Client: My site on signal recognition particle 19 kDa protein mixes many glutamates with a few nonpolar side chains. How does a minibinder cover it when stripping water from charged groups is so costly?

The target is: MSRDYKGKKIVIYPQYIDSSIPRSRGRRIPRNIAIPKPRIEEIIEAAEELGLNPKYEESAYPKHWWIKGRIVVDKVGSKLNTLKLIAQKIKDLRK

The starting binder is: DKMEIEELKREAEELKKKVPYLKTQDEFFEQLRALRNIAKRLVSAEEYKKLRKEFRIAYEYLISLPRGGEERAKKLLKQILKIIEKALAKQ

Here is the predicted structure of the unmutated complex.
Amino acid sequence: MSRDYKGKKIVIYPQYIDSSIPRSRGRRIPRNIAIPKPRIEEIIEAAEELGLNPKYEESAYPKHWWIKGRIVVDKVGSKLNTLKLIAQKIKDLRK
Amino acid sequence: DKMEIEELKREAEELKKKVPYLKTQDEFFEQLRALRNIAKRLVSAEEYKKLRKEFRIAYEYLISLPRGGEERAKKLLKQILKIIEKALAKQ
């Protein structure tokens, strides 16, 4: 658990909800609920639509462009539930 | 409705005054969120779908924000604001 955000917020990395990768590489929700190659801006928009007050946090390694930032959101129920809601909202927004 | 439109005009004008002074990524994200909220209250869902592309471009630029890129970030916000102001004028 991240020491920065306990109890009320969660940290989301795009890989957590990415259907194009296996759980061993970071996916945390079932593939059929996840979405392929989610973008950070999509996570932000989905969280805004859900009223979860998203905040983008830059990577600690800005010279390493492949190490992307993360999004902090309000938690809705469990961490898993919040991830599923965001993934489902992204699916709706892509339609 | 008329009172809602006047409130949206006031919100857009206040945001317009802030744009020249924006500097940090957090400040830009905050204003983009405010612009999105104005747009969703102002235009139809169909019209908003067209605007989502402009918001996506702006967010993607801010996430990768190159050194010295603040002026382009301001320009992207101004482009969205101009679309919103045009929609407000039709009310």

Consultant: We can compare variants, each against the best design so far, which we call the template. Every structure and effect here rests on prediction rather than measurement. The first template is your starting binder, which has no reliable docked position.

Client: What does R33I/E60N do, in binder helices 2 and 3?

Consultant: Predicted affinity falls. Two charged side chains become neutral, but neither version docks convincingly, so contacts cannot say why.

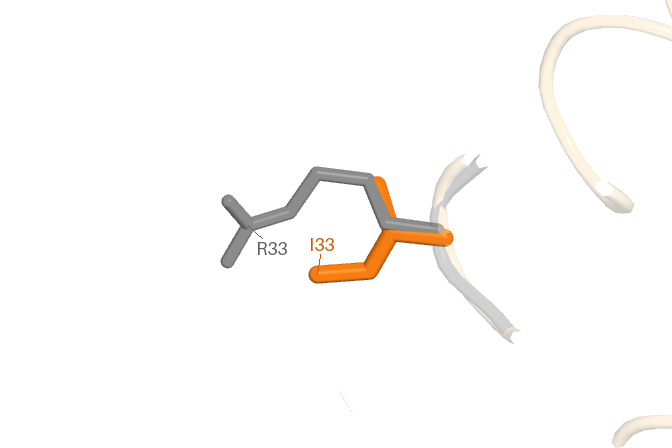
R33I with the old binder overlaid on the new pose and no target residue in range; close-ups show old side chains gray, new ones orange and target residues blue. Each close-up shows one of several predicted models, with close polar atoms joined by dashes; the text goes by what most predictions agree on, which may be fewer bonds.

Client: And R33I/R52Y?

Consultant: This design comes out behind in the prediction. Losing two arginines may suit an acidic target poorly, though the placement remains uncertain.

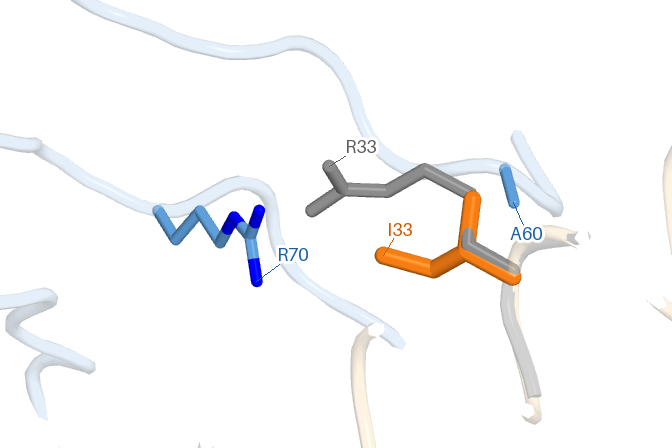
R33I, with the old binder overlaid on the new pose, and target Ala60 and Arg70.

Client: What about R36P/I63K, in the same two helices?

Consultant: The predicted effect is negative. Proline can disrupt a helix and lysine puts charge at a nonpolar position, but there is no dependable pose, and neither replacement is isolated.

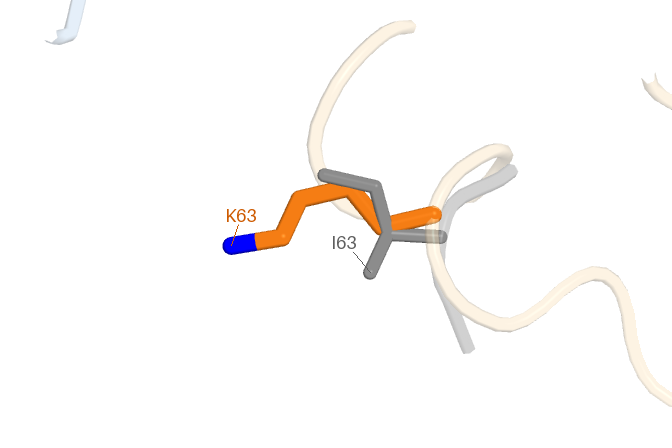
I63K, with the old binder overlaid on the new pose and no target residue near enough to draw.

Client: What happens with E60R, in helix 3?

Consultant: Predicted affinity rises sharply. The binder now has a credible pose, with Arg60 against target Glu41. The likely reason is that a repelling negative charge gives way to an attracting one. This design becomes the template.

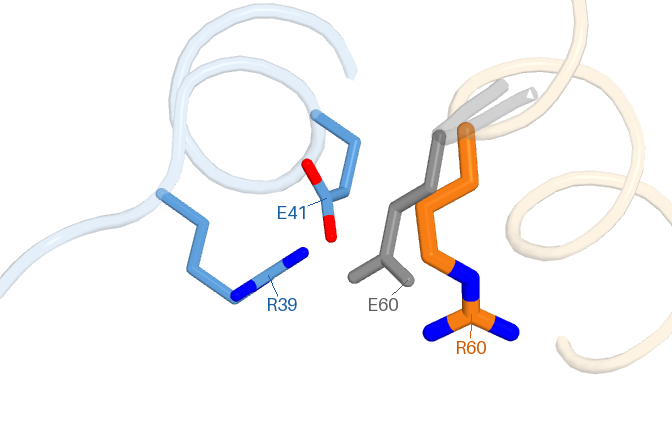
E60R with target Arg39 and Glu41.

Client: How does F29M fare, in helix 2?

Consultant: It comes out far behind in the prediction. Binder Phe29 rests on target Ile44 and Tyr56, whereas with methionine the docking becomes uncertain. This template may depend on the rigid ring to seat the helix.

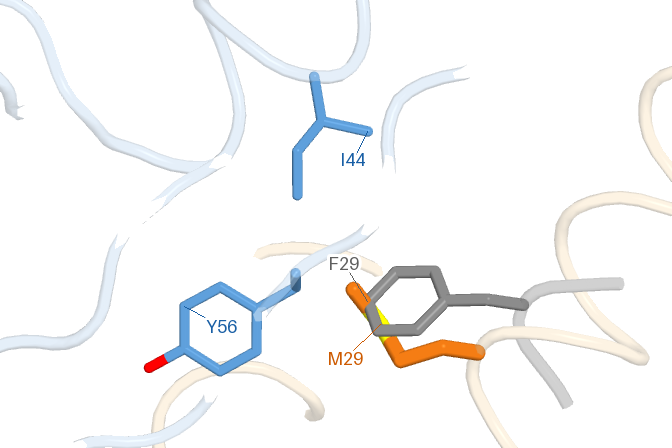
F29M with target Ile44 and Tyr56.

Client: And R36N, further along that helix?

Consultant: Predicted affinity decreases greatly. Binder Arg36 lies against target Glu48 and forms a salt bridge with Glu49. Asparagine, short and neutral, presumably cannot substitute, and no reliable pose remains.

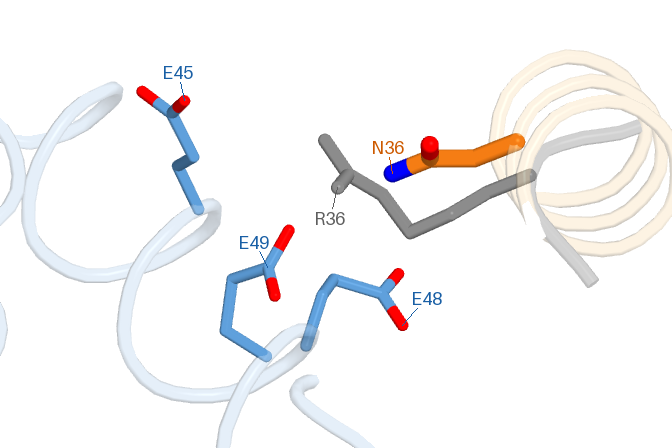
R36N with target Glu45, Glu48 and Glu49.

Client: What about Q25K/R60G?

Consultant: It is much less likely to bind, by the model. In helix 2, Gln25 touches target Tyr56 and hydrogen-bonds to Glu58; lysine leaves Tyr56 and makes a salt bridge with Glu58. Binder Gly60 hardly reaches target Glu41, and packing thins elsewhere. I suspect the missing arginine, but the replacements come together.

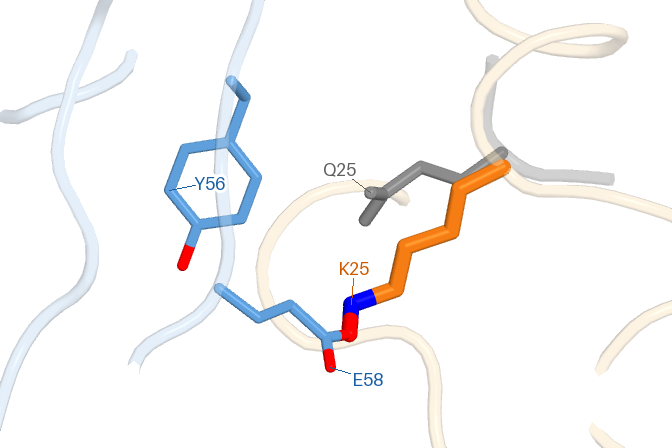
Q25K with target Tyr56 and Glu58.

Client: What does R60P do?

Consultant: Predicted affinity falls steeply. Arginine's contact with target Glu41 gives way to an uncertain pose. Proline removes the charge and probably distorts helix 3 too.

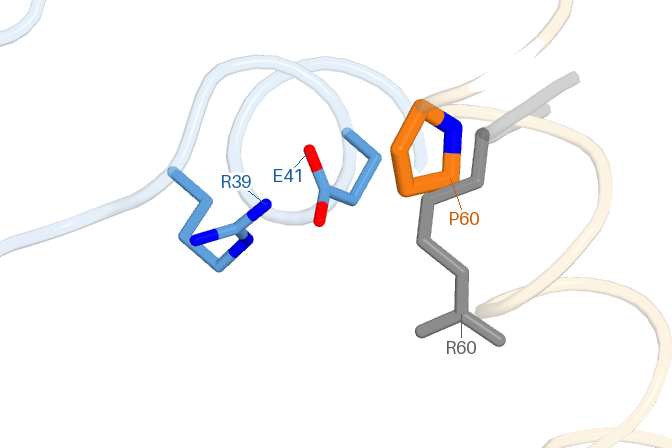
R60P with target Arg39 and Glu41.

Client: And R60M?

Consultant: The predicted effect is strongly negative. Methionine lies against target Glu41 just as arginine does, so contact alone seems insufficient. Taken together, the variants at binder position 60 point to positive charge as the useful feature.

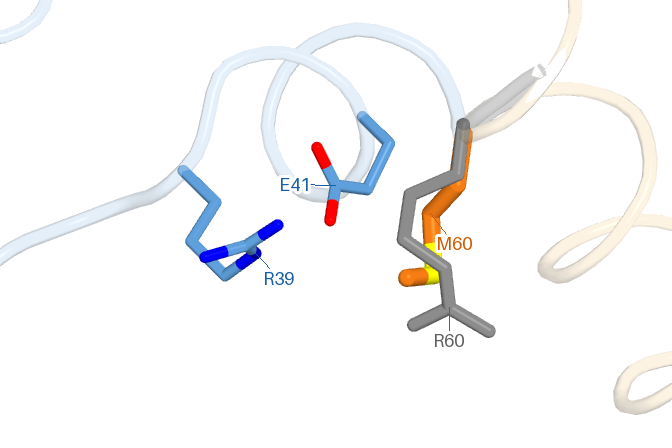
R60M with target Arg39 and Glu41.

Client: How about Y48H, early in helix 3?

Consultant: Predicted affinity decreases. Binder Tyr48 touches and hydrogen-bonds to target Glu49, while histidine, perhaps too short, finds no lasting partner. Binder Arg52 also loses its hydrogen bond to the backbone of target Leu93.

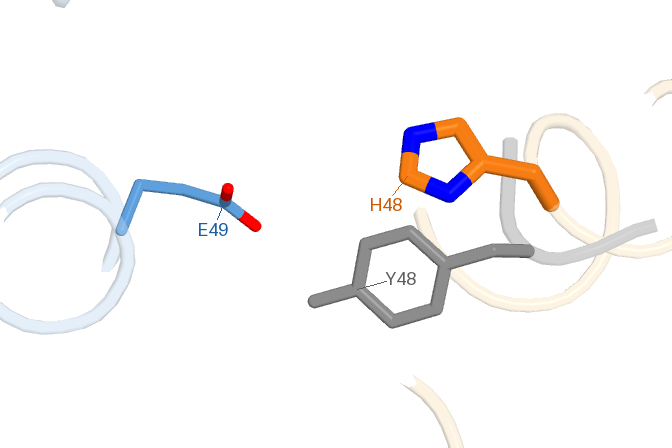
Y48H with target Glu49.

Client: What does L77K do, in helix 4?

Consultant: Predicted affinity increases. Neither leucine nor lysine keeps contact with the target. Elsewhere, binder Phe29 gains contact with target Lys55 while some other packing disappears, so the contacts offer no clear explanation. A more positive overall charge might help. The template now carries E60R/L77K.

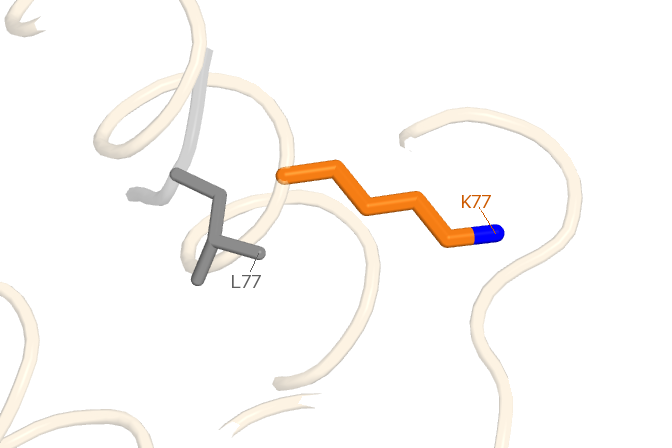
L77K, with the old binder overlaid on the new pose and no target residue in range.

Client: And Y59D, in helix 3?

Consultant: This design is far less likely to bind, by the model. Binder Tyr59 covers target Glu41 and Ile44, which aspartate only grazes. Binder Arg36 and Tyr48 also lose their bonds to target Glu49. A small acid probably sacrifices packing while adding repulsion.

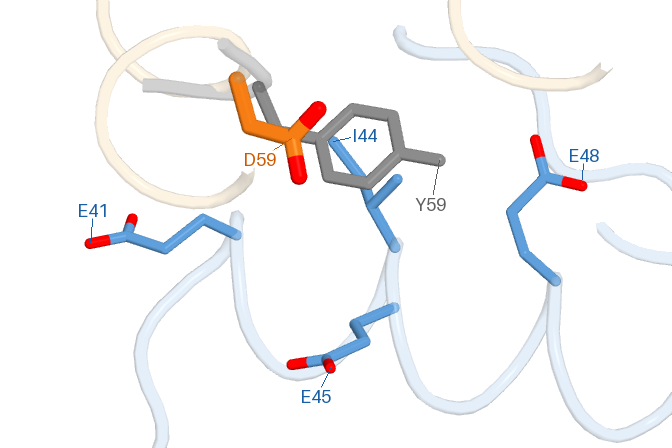
Y59D with target Glu41, Ile44, Glu45 and Glu48.

Client: What about R33E, in helix 2?

Consultant: Predicted affinity falls a long way. Binder Arg33 forms a salt bridge with target Glu48, touches Asn53 and hydrogen-bonds to the backbone of Pro54. Glutamate keeps only the contact with Glu48, setting like charges together. That repulsion may explain why neighboring bonds to target Glu49 also vanish.

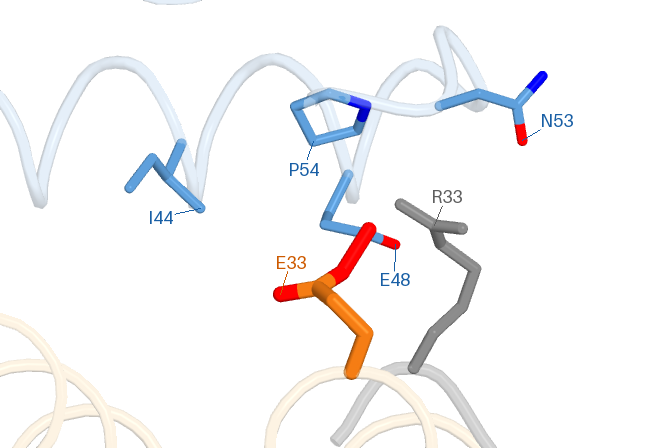
R33E with target Ile44, Glu48, Asn53 and Pro54.

Client: How does F29M/R56N fare?

Consultant: It comes out ahead in the prediction. Met29 keeps phenylalanine's contacts with target Ile44 and Pro54 but gives up Lys55 and Tyr56. In helix 3, Asn56 hydrogen-bonds to target Glu45, replacing arginine's salt bridge. Binder Tyr59 gains packing against target Glu45, and binder Ile63 against target Glu41 and Ile44, so helix 3 may settle more snugly.

F29M alone is strongly unfavorable on the earlier template, which suggests its effect depends on context. With no design isolating R56N, neither gets sole credit. Both join the template.

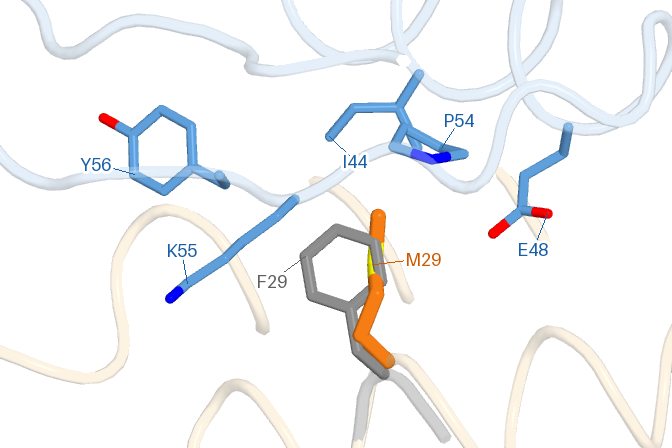
F29M with target Ile44, Glu48, Pro54, Lys55 and Tyr56.

Client: What does Q25A do?

Consultant: Predicted affinity is essentially unchanged. Alanine loses glutamine's contact with target Tyr56, and binder Ile63 slips off target Glu41 and Ile44, so these contacts appear dispensable here. The template keeps Gln25.

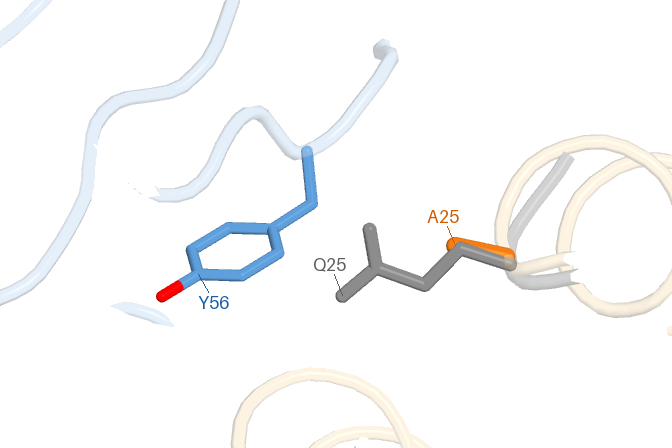
Q25A with target Tyr56.

Client: And R33Q?

Consultant: The predicted effect is negative. Glutamine still touches target Glu48 and hydrogen-bonds to the Pro54 backbone, but arginine's salt bridge and Asn53 contact go, as do other bonds to target Glu45 and Glu49. The penalty is smaller than for R33E on the previous template, consistent with charge mattering here.

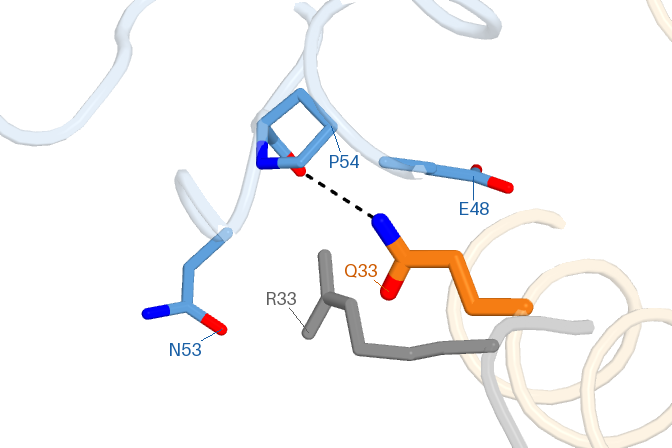
R33Q with target Glu48, Asn53 and Pro54.

Client: Which design is best overall?

Consultant: The one carrying F29M/R56N/E60R/L77K, which has a confidently modelled interface and far higher predicted affinity than the start.

Its sequence is: DKMEIEELKREAEELKKKVPYLKTQDEFMEQLRALRNIAKRLVSAEEYKKLRKEFNIAYRYLISLPRGGEERAKKLKKQILKIIEKALAKQ

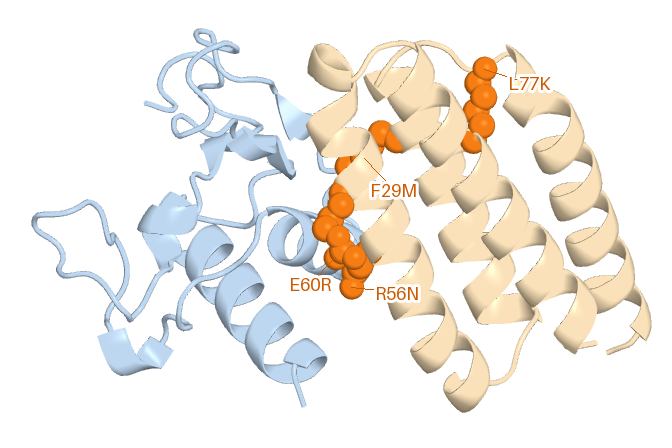
The whole final complex, with the target pale blue, the binder pale orange and side chains that differ from the start as orange spheres.

Client: So what does this target want from a binder?

Consultant: The predictions favor long, positive side chains on helices 2 and 3, facing the target's glutamates. The best supported are binder Arg60 at target Glu41, Arg33 at Glu48 and Arg36 at Glu49. Binder Lys40, Arg52 and Arg67 add modelled salt bridges, though no design isolates them. Neutral hydrogen-bond donors also fit, with binder Tyr48 at target Glu49 and Asn56 at Glu45.

Around target Ile44, the favored design supplies nonpolar bulk through binder Tyr59, Ile63 and position 29, where the choice of phenylalanine or methionine seems to depend on the rest of the sequence. Binder position 25 tolerates alanine, and lysine is preferred to leucine at 77, away from the interface.

The predictions disfavor acids at binder positions 33, 59 and 60, neutral substitutes for the key arginines, histidine at 48, and proline in the middle of the contacting helices.